Q: The target is a phosphotyrosine protein phosphatase from a Verrucomicrobiota bacterium, possibly just one domain of it: MRKVRDILKILFVCIKNASRSPMAEAMLKMSAKRGIQVCSAGIKPGKEVNEQAVKAMREIGCDLSGHKPRHISAFSNIKFDYVAKMDVPDLGDMVIAKWIADWDIPDPAQGGAAEYRKIRQMIVAKIQTELPRLLMQQRKKKRA

The starting design is an 81-residue minibinder: SMSKEEQLRELVDKSLEAIENDDDEESTIEEGLDALEGIGLDRKTENNVLRILFINIFEGPDPLEEAKSFAEQAYEAFAAQ

Here is the predicted structure of the unmutated complex.
């Protein structure tokens, strides 16, 4: 009999869903091979993905140019295991989540290539450090 | 009773062996997490061991080589205590 694995549902949220959160979504999708579903959203979505974000992600083999910013309400019917906020105020009732964390990732705004690469590196560091700790803590709660 | 260093090295060795054998069973990960908690390591050392234990979720095409790099970083962090 085939064992069905638990799927972790992860949401990245920033203000516009035009740089930080779609970059994080893409990075986790590139590295995660099993057991994770990833989304990203904004609380005030922009019209299109930021050109500097597209360029920064292309440098590491990811094409973000097709990303369309989405409002967080598009995911109101999903219970997420983990939501990472990226310099965003309290989400209140906008999301259903077991865990909500602040990833201290500032808005690169009108920054150039160097600022967007810095943000990319900050997001990588957060994924590599915080997500394994989340997975450890989630397993402990399941067994309590 | 084993020292913290001995426990760390044993855990890392077992974890690298599991990766080398392509063992990604949940019970193997759970055993590693229990052992890690029992040692009581500092946060930086622990973070690197966690990266090894969860290598198959976050890492690229050569998970064993990546995990060996995290093992070296764990030993460096431990030695810096």
């Amino acid at each position: 009999m085939r064992k069905v694995r638990d799927i972790l549902k992860i949401l990245f949220v920033c203000i516009k869903n035009a740089s930080r959160s779609p970059m994080a979504e893409a990075m986790l999708k590139m590295s995660a091979k099993r057991g994770i579903q990833v989304c990203s959203a904004g609380i005030k979505p922009g019209k299109e993905v930021n050109e500097q974000a597209v360029k920064a992600m292309r440098e590491i083999g990811c094409d973000l140019s097709g990303h369309k910013p989405r409002h967080i309400s598009a995911f109101s019917n999903i219970k997420f295991d983990y939501v990472a906020k990226m310099d965003v105020p309290d989400l209140g009732d906008m999301v259903i989540a077991k865990w909500i964390a602040d990833w201290d990732i500032p808005d690169p705004a009108q920054g150039g290539a160097a600022e967007y690469r810095k943000i990319r590196q900050m997001i990588v560091a957060k994924i590599q450090t915080e997500l394994p700790r989340l997975l450890m803590q989630q397993r402990k709660k399941k067994r309590a | 009773s084993m020292s913290k260093e001995e426990q760390l090295r044993e855990l890392v060795d077992k974890s690298l062996e599991a990766i080398e054998n392509d063992d990604d069973e949940e019970s193997t990960i759970e055993e590693g997490l229990d052992a890690l908690e029992g040692i009581g390591l500092d946060r930086k050392t622990e973070n690197n061991v966690l990266r090894i234990l969860f290598i198959n979720i976050f890492e690229g095409p050569d998970p064993l080589e990546e995990a060996k790099s995290f093992a070296e970083q764990a030993y460096e962090a431990f030695a810096a205590q």

What is the site like?

A: A target helix presents nonpolar Leu131, Pro132, Leu135 and Met136 beside basic Arg133, Arg139, Lys140 and Arg143. Nearby are the target's Ser31 to Ile36 stretch and its basic amino terminus. All structures and binding outcomes here are computational estimates, and none has been measured. Each trial alters the best design so far, called the parent sequence.

Q: What does asparagine in place of Asp23 do in trial 1?

A: It is predicted to be tolerated, with binding about unchanged. Neither side chain at this binder loop position keeps a steady contact with the target, which may be why the charge matters little. The binder's Arg51 newly rests against the target's Gln128, but the parent sequence stays.

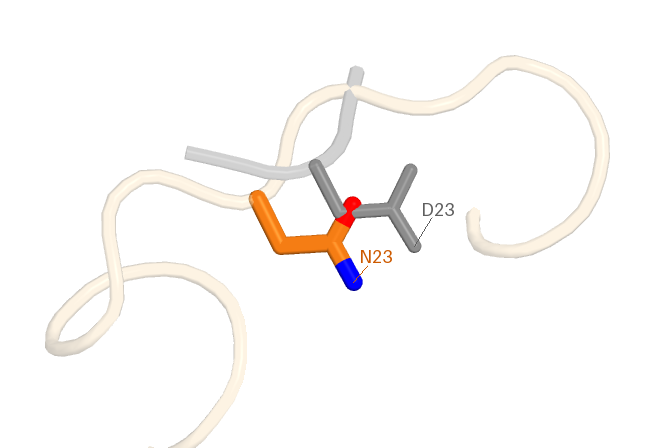
Asparagine in place of Asp23, with the old side chain gray and the new one orange; target residues, blue in close-ups, are too distant to be drawn here. The close-ups each come from a single predicted structure, whose polar contacts are dashed; the text follows the consensus of the predictions, so the two can differ.

Q: And leucine in place of Phe54 in trial 2?

A: Predicted binding is reduced, and the substitution is dropped. Phe54, in the binder's third helix, lies against the target's Pro132, Leu135 and Arg139. Leucine is also nonpolar, but may be too small to cover that surface. The variant has no reliable modelled position, so its contacts are unknown.

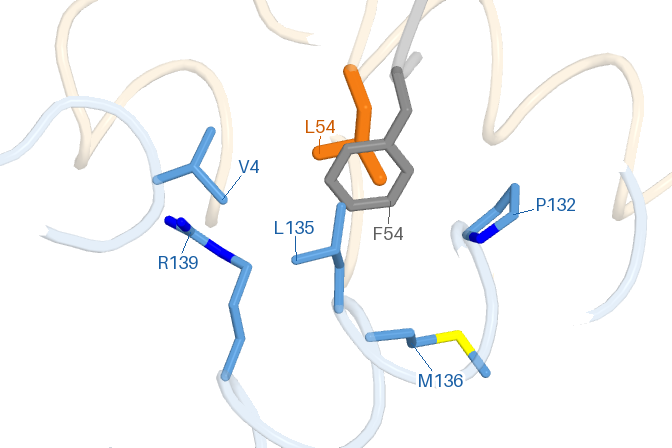
Leucine in place of Phe54, with the target's Pro132, Leu135, Met136 and Arg139.

Q: Trial 3 puts glutamate in place of Leu50. How does it fare?

A: It comes out behind in the prediction and is not kept. Leu50, a helical turn from Phe54, nestles against the target's Arg133 and Met136, and the variant cannot be placed with confidence. Glutamate could in principle pair with arginine, but losing nonpolar packing and partly burying a charge probably cost more.

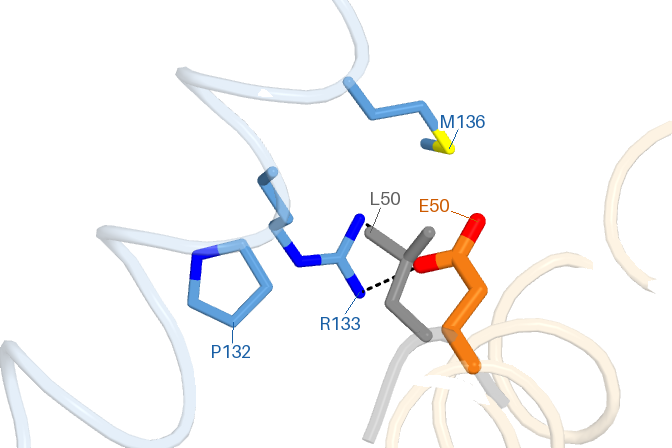
Glutamate in place of Leu50, with the target's Pro132, Arg133 and Met136.

Q: What about glutamine in place of Glu37 in trial 4?

A: Predicted binding is greatly improved, and Gln37 enters the parent sequence. Glu37, in the binder's second helix, forms a salt bridge with the target's Lys140, whereas glutamine has no lasting contact. Elsewhere, the binder's Glu25 pairs with the target's Arg34 and its Arg51 meets the target's Pro132, while its Asn47 loses a hydrogen bond to the target's Arg133. The benefit may lie in that rearrangement, since the local contacts do not explain it.

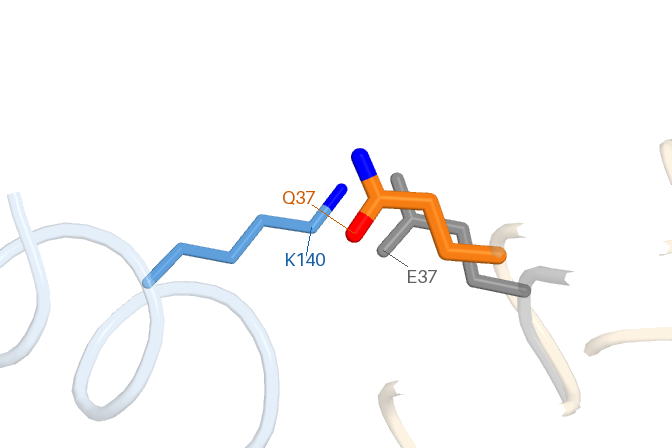
Glutamine in place of Glu37, with the target's Lys140.

Q: Trial 5 combines alanine in place of Glu30 with glutamate in place of Gln37. What happens?

A: The pair is predicted to be severely damaging and is discarded. Alanine cannot make the salt bridges that Glu30, in the second helix, forms with the target's Arg139 and Arg143, and the change at 37 undoes the previous gain. Either could contribute, and no dependable arrangement emerges to tell them apart.

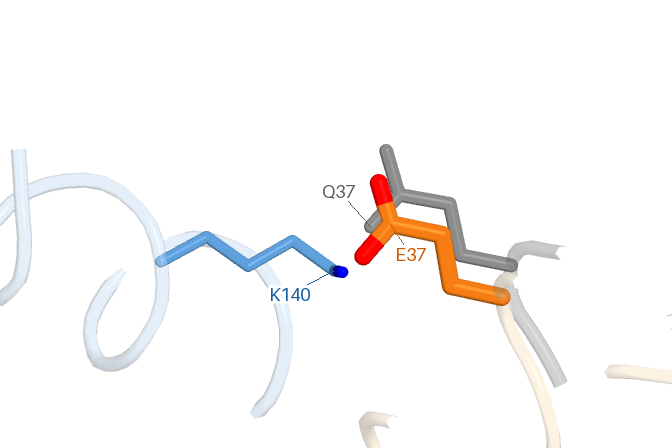
Glutamate in place of Gln37, with the target's Lys140.

Q: How does alanine in place of Glu59 do in trial 6?

A: It falls far behind in the prediction, so Glu59 stays. This third-helix residue leans on the target's Ser31, and their backbones share a hydrogen bond. Alanine could keep that bond, so the side chain's packing may be what this arrangement needs, though the variant's placement is too uncertain to check.

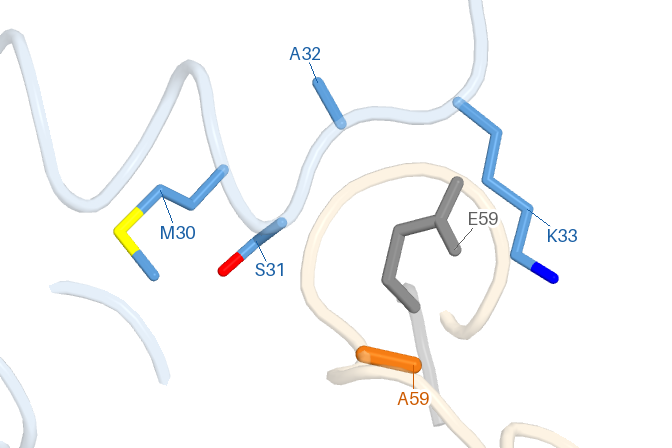
Alanine in place of Glu59, with the target's Met30, Ser31, Ala32 and Lys33.

Q: In trial 7, what comes of aspartate in place of Ile29 and arginine in place of Glu46?

A: Predicted binding is sharply reduced, with no credible docking, and neither is kept. The binder's Ile29 rests on the target's Arg139, and its Glu46 pairs with the target's Arg133. Aspartate removes nonpolar surface and suits helices poorly, while arginine would set like charges together. Their effects cannot be separated.

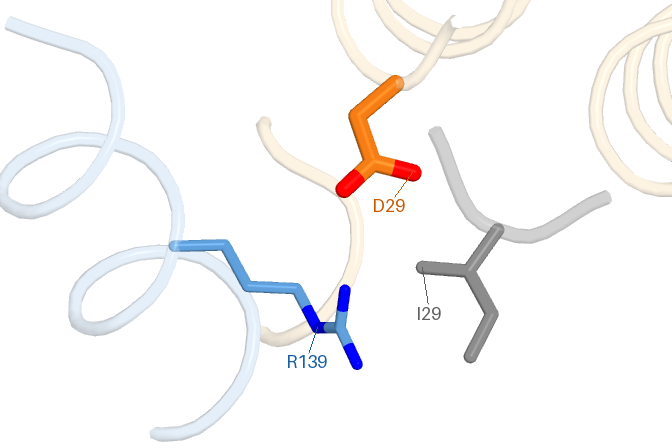
Aspartate in place of Ile29, laid onto the parent sequence's pose, with the target's Arg139.

Q: And trial 8, with alanine in place of Glu30 and glutamate in place of Asp62?

A: This variant comes out far behind in the prediction and is set aside. Glu30's salt bridges to the target's Arg139 and Arg143 are again removed, while Asp62, in a binder loop, has no regular target partner. With both changed and no reliable complex, alanine cannot be singled out.

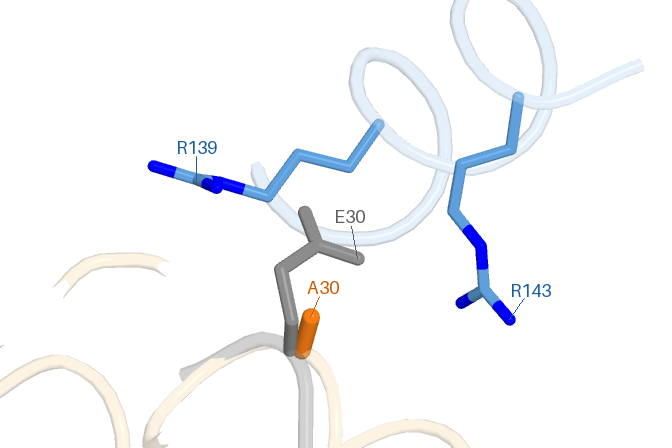
Alanine in place of Glu30, laid onto the parent sequence's pose, with the target's Arg139 and Arg143.

Q: What does proline in place of Phe58 do in trial 9?

A: It is predicted to be highly damaging, and the parent sequence stands. Phe58, in the third helix, covers the target's Leu131 and Pro132. Proline lacks both the aromatic ring and the backbone hydrogen that helices rely on, which may explain why the variant finds no convincing position.

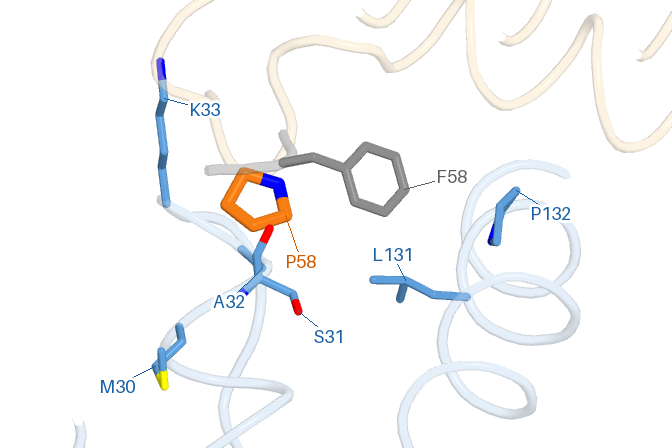
Proline in place of Phe58, laid onto the parent sequence's pose, with target residues including Leu131 and Pro132.

Q: Trial 10 has glutamate in place of Asp62 alone. What is the result?

A: Predicted binding is greatly reduced, the placement becomes uncertain, and Asp62 stays. Contacts offer no explanation, as Asp62 has no steady ones with the target; perhaps its shorter side chain helps shape the loop. This substitution could therefore account for trial 8 by itself.

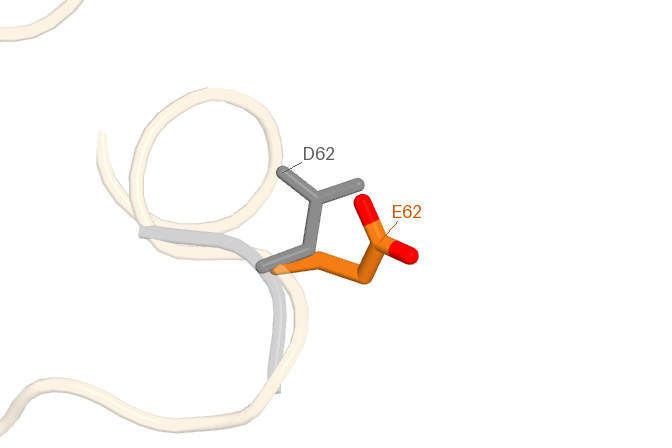
Glutamate in place of Asp62, laid onto the parent sequence's pose, with no target residue near enough to draw.

Q: What about tyrosine in place of Glu30 and serine in place of Phe54 in trial 11?

A: Together they land far behind in the prediction and are not carried forward. Tyrosine lacks Glu30's charge for the target's Arg139 and Arg143. Small, polar serine is unlikely to replace Phe54's packing, now on the target's Leu135, Met136 and Arg139. That fits trial 2, but no trustworthy complex forms in the model, and either substitution could be responsible.

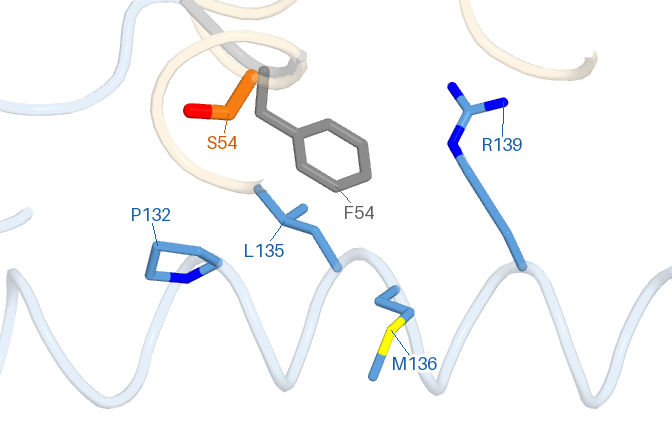
Serine in place of Phe54, laid onto the parent sequence's pose, with the target's Pro132, Leu135, Met136 and Arg139.

Q: Trial 12 puts glutamate in place of Gln37 and aspartate in place of Pro63. How does that go?

A: The combination is predicted to be strongly advantageous and becomes the parent sequence. Neither old residue holds a steady target contact. Now Glu37 lies against the target's Met136 and pairs with its Lys140 and Arg143, while Asp63, in a binder loop, pairs with the target's Lys33.

The binder also shifts. Its Asp22 and Asp24 gain contacts among the target's Arg2, Arg5 and Arg34, while its Glu25 leaves the target's Arg34 and its Glu26 and Ile29 leave the target's Arg139. Only Asp63 distinguishes this design from the start, so it appears to favor a new fit in which Glu37 works well.

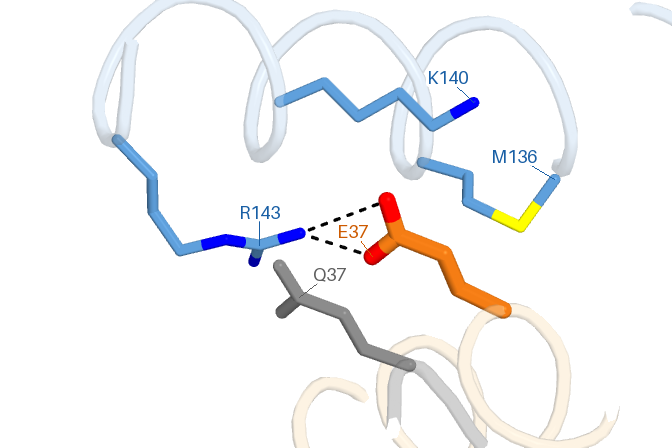
Glutamate in place of Gln37, with the target's Met136, Lys140 and Arg143.

Q: And methionine in place of Leu36 in trial 13?

A: Predicted binding is reduced, so Leu36 remains. Both side chains reach from the second helix to the target's Met136, but the binder's Arg51 loses its packing on the target's Thr129. Methionine's flexibility may make for a looser fit, though the local contacts do not show it.

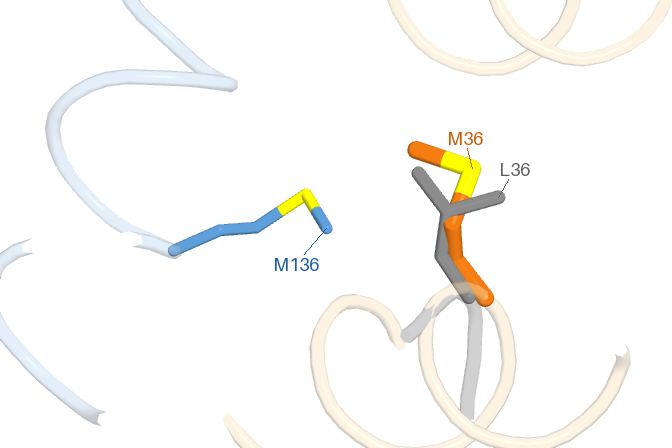
Methionine in place of Leu36, with the target's Met136.

Q: What does asparagine in place of Glu30 do in trial 14?

A: It is predicted to be very damaging and is dropped. Glu30 lies along the target's Arg139 and forms a salt bridge with it, whereas shorter, neutral asparagine only grazes the target's Arg139 and Arg143. The binder moves, making some new contacts but losing those that its Asp22 and Asp24 gained in trial 12. This single substitution suggests that glutamate's charge and reach help hold the binder in place.

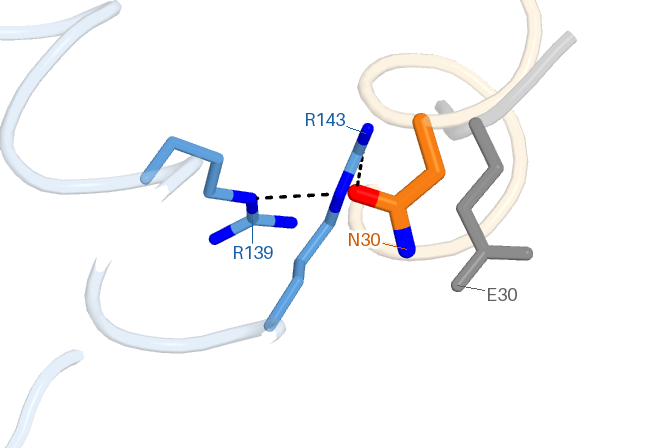
Asparagine in place of Glu30, with the old binder laid onto the new pose, beside the target's Arg139 and Arg143.

Q: Trial 15 has asparagine in place of Glu25 and tryptophan in place of Leu53. What happens?

A: The pair comes out far behind in the prediction and is not kept. Glu25, in a binder loop, forms a salt bridge with the target's Lys3, while asparagine merely rests on the target's Arg2. The neighboring Asp22 and Asp24 lose contacts too. At 53, in the third helix, leucine and tryptophan both scarcely reach the target's Pro132. Weaker charge pairing is a plausible cause, but tryptophan's bulk could also disturb the binder.

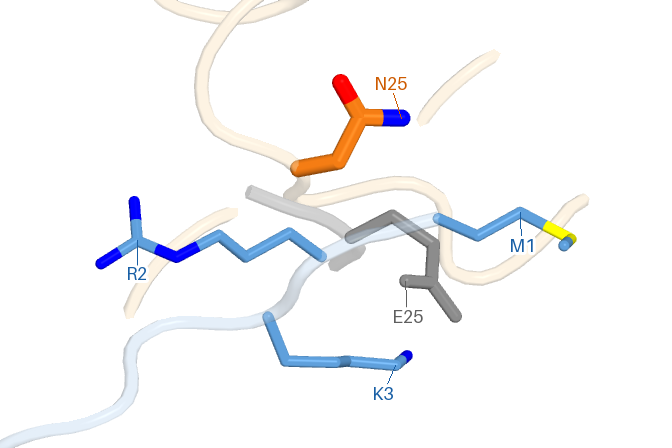
Asparagine in place of Glu25, with the target's Met1, Arg2 and Lys3.

Q: How does alanine in place of Glu59 fare in trial 16?

A: Predicted binding is improved, and Ala59 is kept. It preserves Glu59's backbone hydrogen bond with the target's Arg34 but gives up packing on the target's Ser31. The binder's Phe54 now reaches that serine, and its Phe58 gains the target's Gly35 and Leu135, although its Asp22 and Arg51 lose some contacts. In the shifted fit, a smaller side chain may let the rings settle closer. The same substitution is predicted to be damaging in trial 6, so its effect depends on the parent sequence.

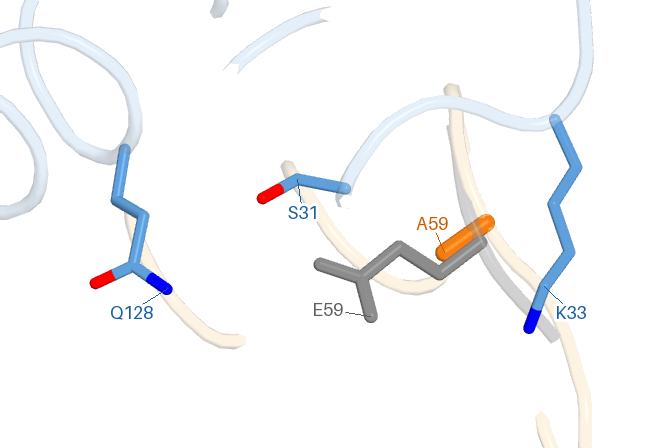
Alanine in place of Glu59, with the target's Ser31, Lys33 and Gln128.

Q: Which design is best overall?

A: The one from trial 16, which comes out far ahead of the start in the prediction and has a confidently modelled interface. It carries alanine in place of Glu59 and aspartate in place of Pro63: SMSKEEQLRELVDKSLEAIENDDDEESTIEEGLDALEGIGLDRKTENNVLRILFINIFAGPDDLEEAKSFAEQAYEAFAAQ

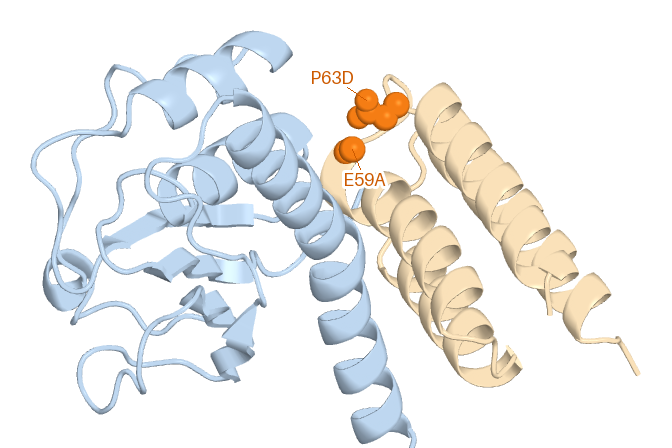
The final complex, with the target pale blue, the binder pale orange and the side chains that differ from the start as orange spheres.

Q: What does this target want from a binder?

A: The predictions favor a nonpolar center ringed by acidic residues. The binder's Phe54 and Phe58 supply large rings for the surface around the target's Leu28, Leu131, Pro132 and Leu135, supported by leucines at binder positions 33, 36 and 50. Around them, the binder's Glu30, Asp34 and Glu37 meet the target's Arg139, Lys140 and Arg143, and its Glu46 meets the target's Arg133. The binder's Asp22, Asp24 and Asp63 engage the target's basic loops, though several of these roles rest on modelled contacts alone.

Alanine at 59 and glutamate at 37 are favored in the fit that comes with Asp63, but not in the earlier ones. The predictions argue against shrinking Phe54, putting charge at 50 or proline at 58, and replacing Glu30 with a short neutral residue. They also disfavor methionine at 36 and glutamate at 62, conservative as those substitutions look.